# Editing a nanobody against short-chain-enoyl-CoA hydratase

The nanobody covered a patch of strands and loops, edged by a helix, on a short-chain-enoyl-CoA hydratase from Pseudomonadota. This surface mixed exposed aromatic rings with basic and acidic side chains.

Target sequence: MNMDAEIEDLVLVDFDDRGDAGRIARVTFNNPEKRNALGVGGKQRFINVMTELRHDTSLRALVITGAGNKSFVGGSNLADMRHYNPADGHAASTKTHYACDSVRTFPVPVIARINGYCFGSGMEIAAAADMRVAADHAKFGMPETRFGIPSGMEAALLPRLIGWGKAVELVLTGDHIDAEEAQRIGFLQKLVPYSELDLAIEGWIDSLLSCGQNAIRVQKRLINDWERMAITDAAKVGIEAIASCYATDEPRTLMNAFLNRKKG

Starting nanobody, numbered sequentially along the chain: QVQLQESGGGLVQPGGSLRLSCAASGSISGILSTGWYRQAPGKQREQVATIFDRGGIYYADSVKGRFTISRDNAKNTVYLQMNSLKPEDTAVYYCNADYYDRVTGFEESWGQGTQVTVSS

Co-folded model of the target and the binder:
């Protein structure tokens, strides 16, 4: 058994080729016998995959999902964690942050295809995505306090996504919510039966493929800036970003295409 | 904790039917899904059917249309009705549940297995 080959199988990469329009990547957490729990090795493999993919200029979007029909990411590996000293806890939490940050800062839109259980680091990774669709049997929660540690990294994204009160409830109680509640509070943009997950995503893909490729990448960077800036500063950055888009052919090409449709 | 007890296996001819039962006991209010896996000699265990707490159902392609999973909440029992059985359905069938335990968090339980043999 090759340990490196076994780690590589923990996260799978596939592509959906759309010809001249570019490619859609699919990244799959592949530990279904453990409900796709992510240990340190799985998180590092995911970080490496995202690092390689971020340089692929043919990508128009990326979909993250779990293998099988039960779990997106069921959390971290408790069997390992129960032996951690403080240095181990720091290192593992750093990996969780880097995994989430690789999603949040990915240069094209990232869609979370939440095929089932979405707990702990799984909910953090999903929160880092740009948009989320879930199967109607999915469950969500931040159970860390039940194990004597806080929800500390990208759990901080939850208040802006679902409101302060619900975010605090989840991280303090460790209770889970079902997919209907996750949609009601704004965590999910779409909720469908498991068998309809890919159809639901196709609508978003069609919209994204109709947009300027450079404009989308610029927009993703601005969205990240909005999280860190006062509105006035974000507006100034936006002015420069818009101006930079006019140094490409995209605005002329797409605006002419739109105006020609109106003539016809 | 959740304990699972299977029953209903046996020997049957091709084309026949069997009904497996899985009775759950213990901390059953936290069950998120219950289902059936099977393992034939020399093969990996494979998911056969799962019923989720909100009612969604999954079937493996190899059994779709022939097997039906159902749940009786009053008896805390999940059933697998197996019709039109084929020799390739011969395996040990295991009940499995995923559940959320108030103390230990996410857990799973397995039954002991029940043998299903389909032969002339």
């Amino acid at each position: 058994m090759n340990m490196d080959a076994e780690i590589e199988d923990l996260v799978l990469v596939d592509f959906d080729d759309r010809g001249d329009a570019g490619r859609i990547a699919r990244v799959t957490f592949n530990n279904p016998e453990k409900r796709n729990a992510l240990g340190v090795g799985g998180k590092q493999r995911f970080i490496n995959v995202m690092t390689e993919l971020r340089h692929d200029t043919s990508l128009r979007a990326l979909v993250i999902t779990g293998a099988g029909n039960k779990s997106f990411v069921g959390g971290s590996n408790l069997a390992d964690m129960r032996h951690y000293n403080p240095a181990d806890g720091h290192a593992a939490s750093t990996k969780t942050h880097y995994a989430c940050d690789s999603v949040r800062t990915f240069p094209v839109p990232v869609i979370a295809r939440i095929n089932g259980y979405c707990f702990g680091s799984g909910m953090e990774i999903a929160a880092a995505a740009d948009m989320r669709v879930a199967a109607d049997h999915a469950k969500f929660g931040m159970p860390e306090t039940r194990f004597g540690i806080p929800s500390g990294m990208e759990a901080a994204l939850l208040p802006r996504l679902i409101g302060w009160g619900k975010a605090v409830e989840l991280v303090l109680t460790g209770d889970h919510i079902d997919a209907e509640e996750a949609q009601r509070i704004g965590f999910l943009q779409k909720l469908v039966p498991y068998s309809e997950l890919d159809l639901a995503i196709e609508g978003w893909i069609d919209s994204l493929l109709s947009c300027g490729q450079n404009a989308i990448r610029v927009q993703k960077r601005l969205i990240n800036d909005w999280e860190r800036m006062a509105i006035t500063d974000a507006a100034k950055v936006g002015i420069e970003a818009i101006a930079s888009c006019y140094a490409t052919d995209e605005p002329r090409t797409l605006m002419n295409a739109f105006l020609n449709r109106k003539k016809g | 904790q959740v304990q699972l007890q299977e029953s209903g296996g046996g020997l049957v001819q091709p084309g026949g039917s069997l009904r497996l039962s899985c009775a759950a006991s213990g901390s059953i209010s936290g069950i998120l899904s219950t289902g059936w896996y099977r393992q034939a000699p020399g093969k990996q265990r494979e998911q056969v059917a799962t019923i989720f707490d909100r009612g969604g159902i999954y079937y493996a392609d190899s059994v779709k249309g022939r097997f039906t999973i159902s749940r009786d909440n009053a008896k805390n029992t999940v059933y697998l009705q197996m019709n039109s059985l084929k020799p390739e359905d011969t395996a040990v069938y295991y009940c499995n549940a995923d559940y959320y335990d108030r103390v230990t968090g996410f857990e799973e339980s397995w039954g002991q297995g029940t043998q299903v043999t389909v032969s002339s």

The binder's CDR1 lay against target Y117 and K139, while CDR2 spanned from target N69 and K70 to D178 and E180. CDR3 reached target R35, K70, Y117, R146 and H176. Every statement about binding here rests on scoring the interfaces of predicted structures, with nothing measured.

## Candidate 1: F106→L/E108→K

The predicted effect of F106→L/E108→K, both in CDR3, was strongly negative. Binder F106 had rested against target R35 and Y117, and binder E108 had formed a salt bridge with that arginine. The variant could not be placed reliably. A lysine facing R35 would plausibly be repelled, but this pair alone could not separate the edits.

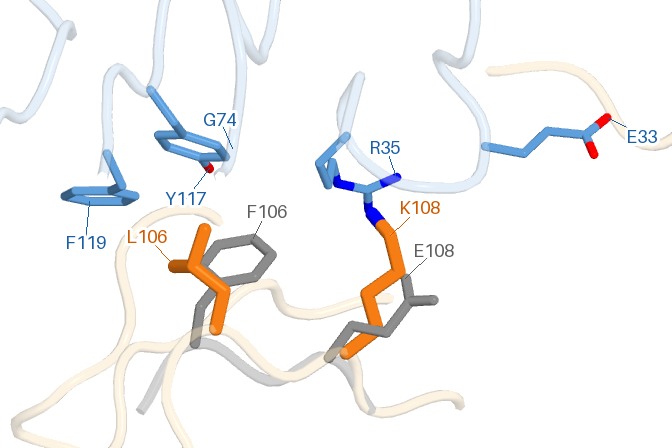
F106→L/E108→K laid onto the earlier pose near target R35, Y117 and F119, with old side chains gray, new ones orange and target residues blue. These views use one predicted model apiece and draw its polar contacts as dashes; the discussion ignores those that don't recur across predictions.

## Candidate 2: D98→A/Y100→W

D98→A/Y100→W was predicted to impair binding severely. In CDR3, D98 had made salt bridges to target R35 and K70 and a hydrogen bond to target Y117, while Y100 lay against target R146 and H176. No dependable pose emerged. Alanine can supply none of the carboxylate's polar interactions, although the bulkier tryptophan might also have contributed.

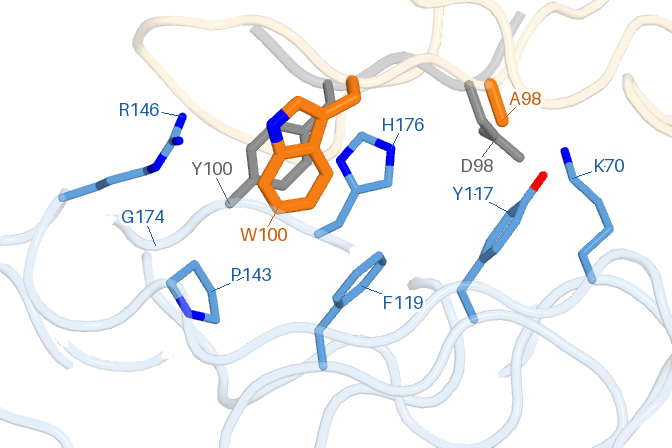
D98→A/Y100→W with target K70, Y117, R146 and H176.

## Candidate 3: S33→N/Y100→W

S33→N/Y100→W left predicted binding about the same. In CDR1, N33 kept serine's hydrogen bond to target Y117 and added one to K70, but binder D98 lost its own to Y117. Binder W100 spread beyond tyrosine's footprint onto target F119, P143 and D175. Since tryptophan was tolerated here, D98→A became the likelier cause of the previous loss.

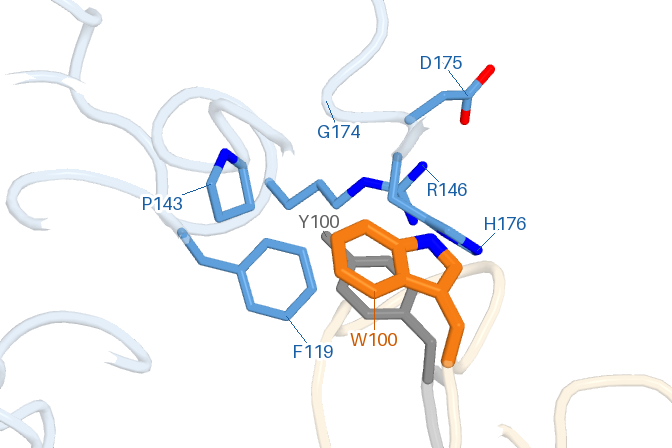
Y100→W with target F119, P143, R146, D175 and H176.

## Candidate 4: Y100→R/G105→Y

The predicted effect of Y100→R/G105→Y in CDR3 was neutral. Binder R100 paired with target D175 and hydrogen-bonded to H176, but brought its charge near target R146. Where glycine had only grazed target F147, the new tyrosine met target F119, P143 and H176 and bonded to nearby backbone. Repulsion, and binder F106 leaving target Y117, may have cancelled these gains.

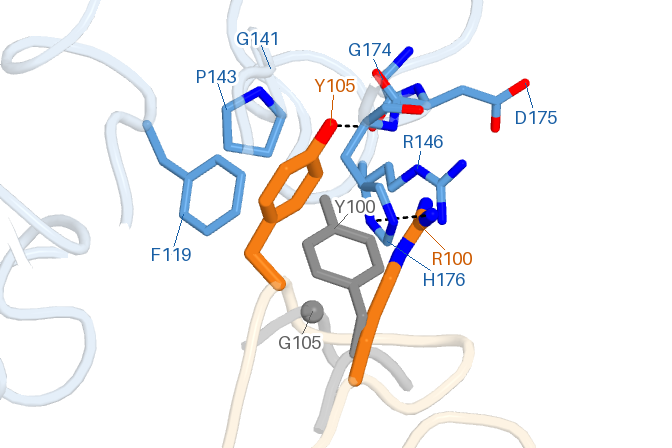
Y100→R/G105→Y with target F119, P143, R146, D175 and H176.

## Candidate 5: N96→F

N96→F, at the base of CDR3, was predicted to impair binding. The asparagine had hydrogen-bonded to target K70, which the phenyl ring hardly reached, and binder S33 lost its bond to target Y117. A ring was probably a poor substitute for an oxygen beside the lysine's charged tip.

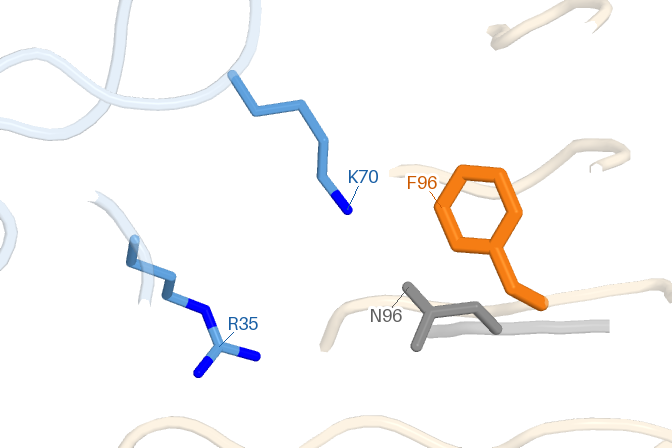
N96→F beside target R35 and K70.

## Candidate 6: S33→T/Y100→R

With S33→T/Y100→R, predicted binding was essentially unchanged. Binder T33 leaned on target K70 instead of bonding to Y117, and binder R100 merely brushed target H176. Binder L32 and F52 also lost packing against target K139 and K70, respectively. The contacts did not explain why this sparser interface held up.

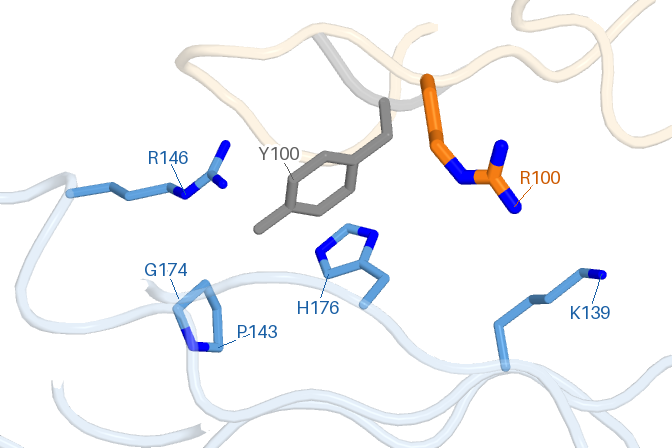
Y100→R near target P143, R146 and H176.

## Candidate 7: R54→W/D98→S

R54→W/D98→S had a strongly negative predicted effect. In CDR2, R54 had formed salt bridges with target D178 and E180, while binder D98 had paired with target R35 and K70. The variant found no convincing placement. Removing complementary charges from separate parts of the interface was a likely cause, though each edit's share remained unknown.

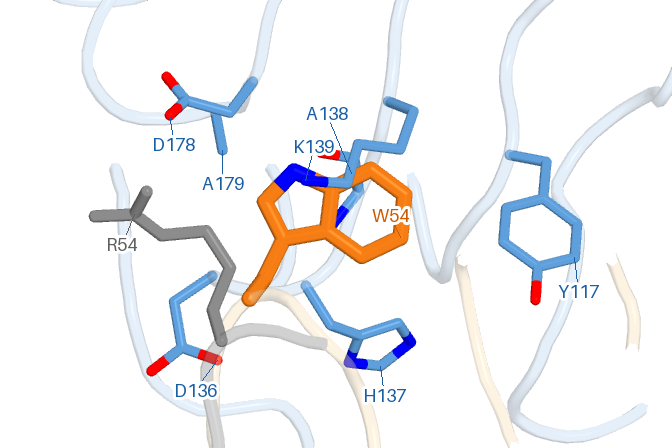
R54→W laid onto the earlier pose, near target H137, K139 and D178.

## Candidate 8: Y100→N/D101→Y

Y100→N/D101→Y made no appreciable difference to predicted binding. In CDR3, N100 replaced tyrosine's packing against target R146 and H176 with a hydrogen bond to the histidine, apparently an even trade. Binder position 101 had no consistent target contact before or after. The starting nanobody remained the best design so far.

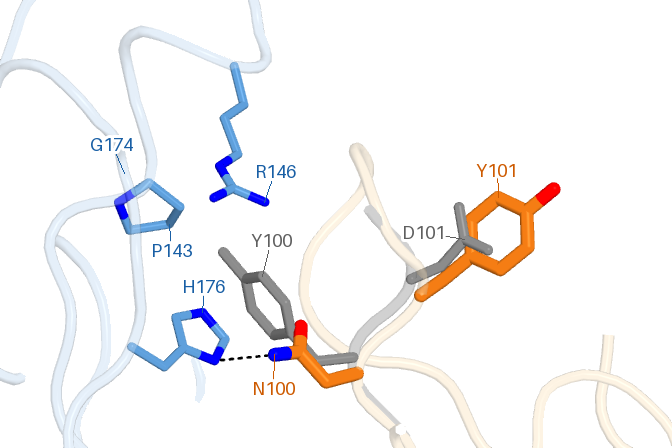
Y100→N/D101→Y with target P143, R146, G174 and H176.

## Candidate 9: F106→L

On its own, F106→L was predicted to improve binding, and it was carried forward. Leucine kept the ring's contacts with target R35 and Y117 and added G74 and F119, while binder Y100 also reached target F119. The smaller, branched side chain seemed to fit this spot better. The result also pointed to E108→K as the damaging edit in candidate 1.

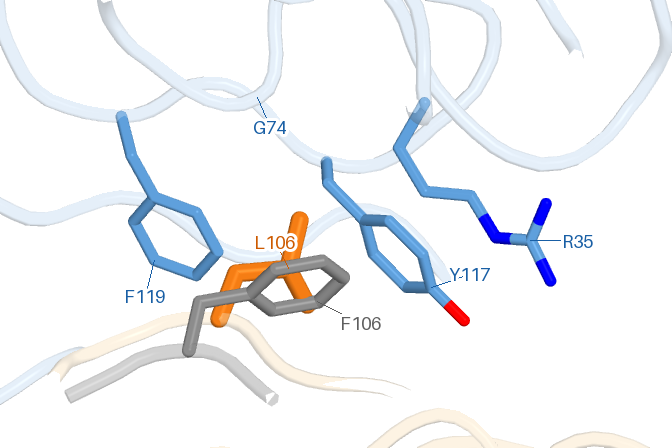
F106→L among target R35, G74, Y117 and F119.

## Candidate 10: D98→Y/V103→Y

Against the new best design so far, the predicted effect of D98→Y/V103→Y was sharply negative. The nanobody adopted a different pose, with its Y98 against target A87, D88 and A91 instead of R35, K70 and Y117. Binder V103 had skimmed target R146 and F147, whereas Y103 had no stable partner. Losing the aspartate may have unmoored CDR3.

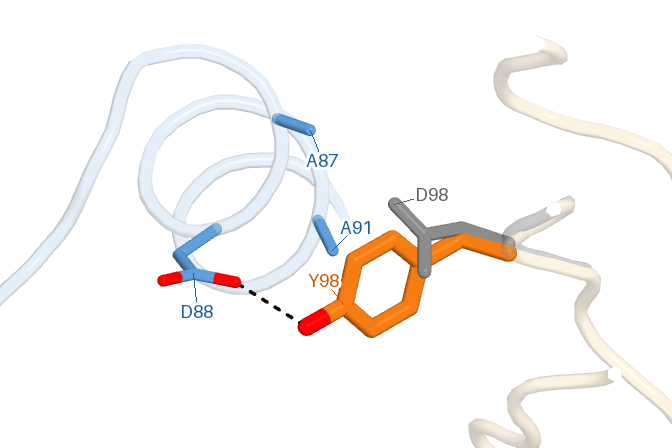
D98→Y near target A87, D88 and A91, with the old binder laid onto the new pose.

## Candidate 11: F52→I/Y100→L

F52→I/Y100→L was predicted to impair binding greatly. In CDR2, F52 had lain against target K70 and H137. Binder Y100 had covered target F119 and H176 and bonded to the G174 backbone. No trustworthy pose remained. Because position 100 had accepted nonaromatic residues before, suspicion fell more on F52→I, though that edit was never isolated.

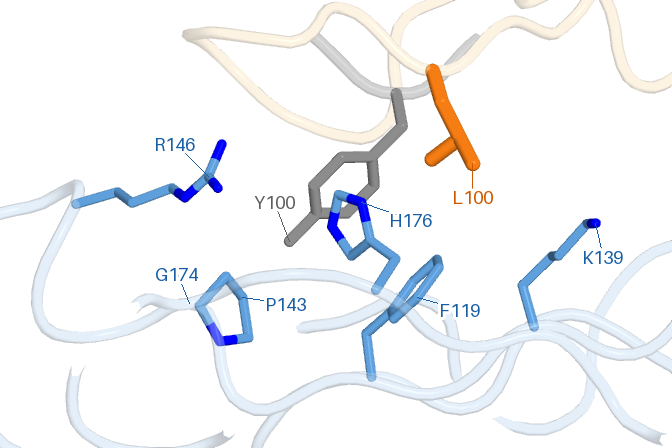
Y100→L with target F119, R146, G174 and H176.

## Candidate 12: S33→D

The CDR1 edit S33→D was neutral in its predicted effect. Aspartate retained the hydrogen bond to target Y117 and gained a salt bridge to K70, but binder D98 lost its bond to Y117. The neighbouring carboxylates may simply have competed for the same partners.

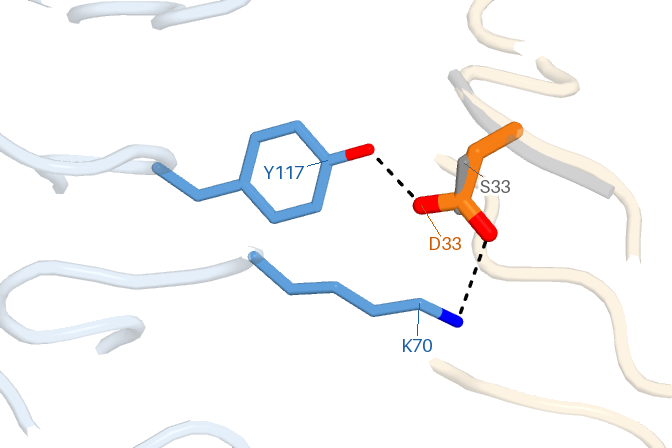
S33→D beside target K70 and Y117.

## Candidate 13: D98→E

For D98→E, the predicted effect was negative. Glutamate preserved the salt bridge to target K70 and the hydrogen bond to Y117, but not the bridge to R35. Binder N96 also lost a hydrogen bond to target R35, and binder L106 left target G74. With charge conserved, the extra methylene probably misplaced the carboxylate within this network.

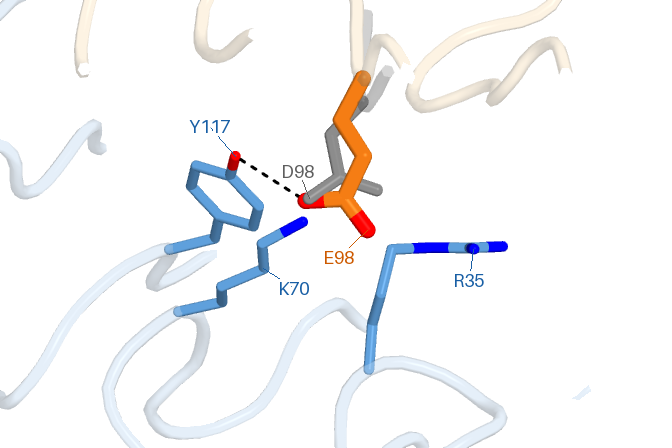
D98→E among target R35, K70 and Y117.

## Candidate 14: L32→F/Y58→F

L32→F/Y58→F had a positive predicted effect, and both edits joined F106→L in the best design so far. In CDR1, F32 kept leucine's contacts with target Y117 and K139 and extended to F119 and H176. In CDR2, F58 rested on target N69 as tyrosine had, and binder Y100 gained contact with target D175. Broader aromatic packing was a plausible explanation, although neither edit was tested alone.

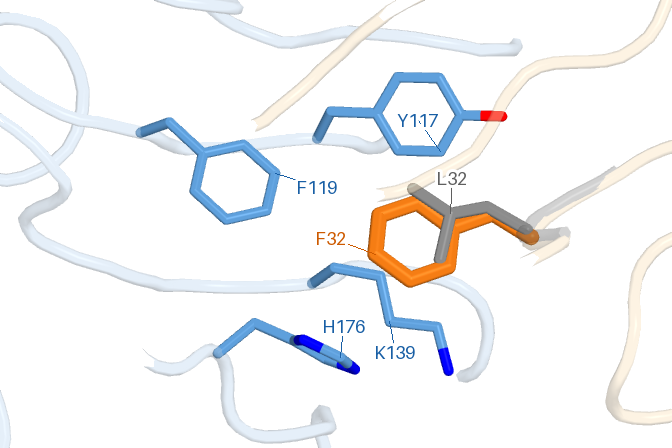
L32→F with target Y117, F119, K139 and H176.

## Candidate 15: R54→K/Y100→W

R54→K/Y100→W was predicted to improve binding, and the pair was kept. Binder K54 retained the salt bridge to target D178 and packed against it, but lost E180 and approached the like-charged target K139. Binder W100 covered target F119, R146, D175 and H176 as tyrosine had, without the bond to the G174 backbone. These contacts did not explain the gain. The larger indole may have covered the patch more fully, but neither edit could be credited separately.

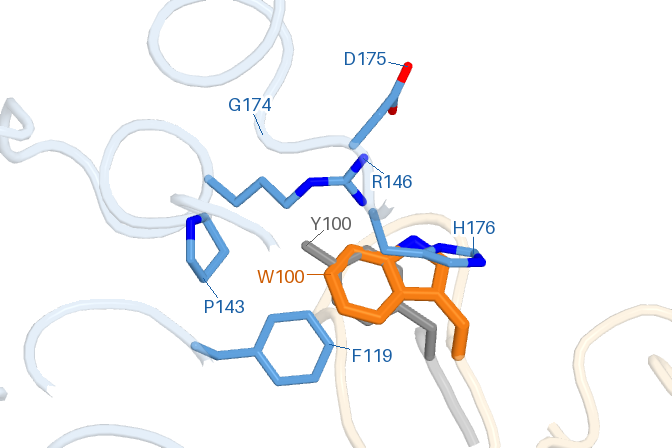
Y100→W against target F119, R146, D175 and H176.

## Candidate 16: F58→S/D98→Q

The predicted effect of F58→S/D98→Q was large and negative. Binder F58 had covered target N69, and binder D98 had held target K70 and Y117. The variant's position was too uncertain to read new contacts. The outcome matched the other candidates lacking a charge at 98, though shrinking the CDR2 ring to serine could have added to it.

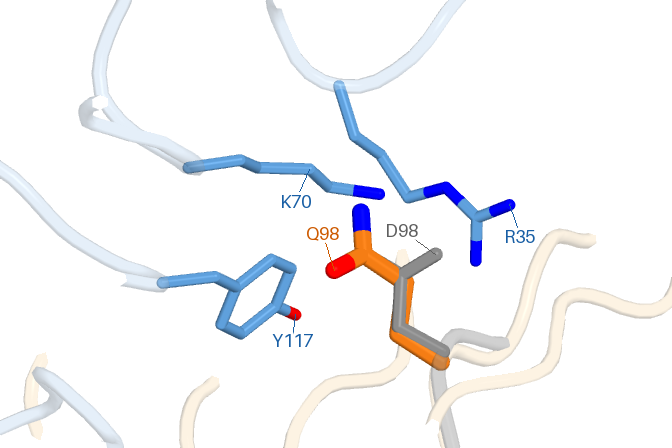
D98→Q laid onto the earlier pose, near target R35, K70 and Y117.

## Candidate 17: F32→Y/F52→E

F32→Y/F52→E was predicted to impair binding. Binder Y32 kept its packing and added a hydrogen bond to target H176. Binder E52 still touched target H137 but left K70, forming no salt bridge. Binder Y37 also lost its bond to target K70, while binder S33 switched from target Y117 to K70. Losing the ring at 52 may have unsettled the lysine's surroundings, though the new hydroxyl at 32 could share the blame.

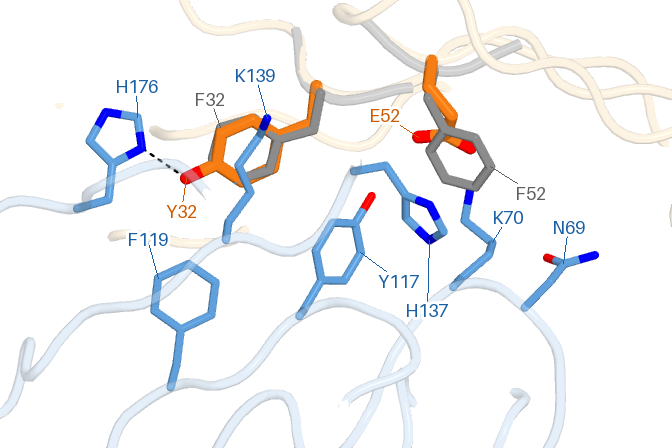
F32→Y/F52→E with target K70, Y117, F119, H137 and H176.

## The final design and what this surface wants

The best design overall was candidate 15, carrying L32→F/R54→K/Y58→F/Y100→W/F106→L. It was predicted to bind far better than the starting nanobody, with a confidently modelled interface.

Final sequence: QVQLQESGGGLVQPGGSLRLSCAASGSISGIFSTGWYRQAPGKQREQVATIFDKGGIFYADSVKGRFTISRDNAKNTVYLQMNSLKPEDTAVYYCNADYWDRVTGLEESWGQGTQVTVSS

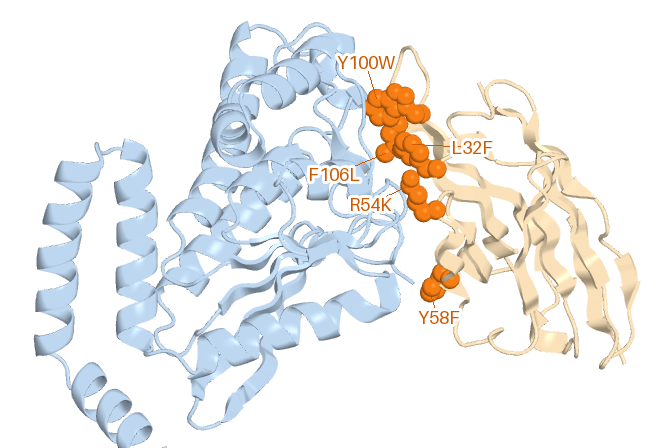
The whole final complex, with the target pale blue, the binder pale orange and side chains that differ from the start as orange spheres.

The predictions favor a precise polar anchor around target K70 and Y117. Binder D98 sat at its centre, supported by hydrogen bonds from N96, S33 and framework Y37. Even glutamate at 98 was unfavorable, and every pair of edits that removed the charge fared far worse. Extra polar contacts from position 33 brought no evident benefit.

Beside that anchor, they favor well-fitted hydrophobic cover for target Y117, F119 and H176: phenylalanine at binder position 32, leucine at 106 and tryptophan at the more tolerant 100. Only the leucine's benefit was isolated. In CDR2, they favor rings at 52 and 58, against target K70, H137 and N69, with binder D53 facing target K139 and a positive residue at 54 facing target D178.

The changes to avoid are replacing binder D98, putting a bulky ring at 96, placing lysine at 108 near target R35 and, less certainly, removing the ring at 52. On this surface, added contacts alone did not guarantee better predicted binding.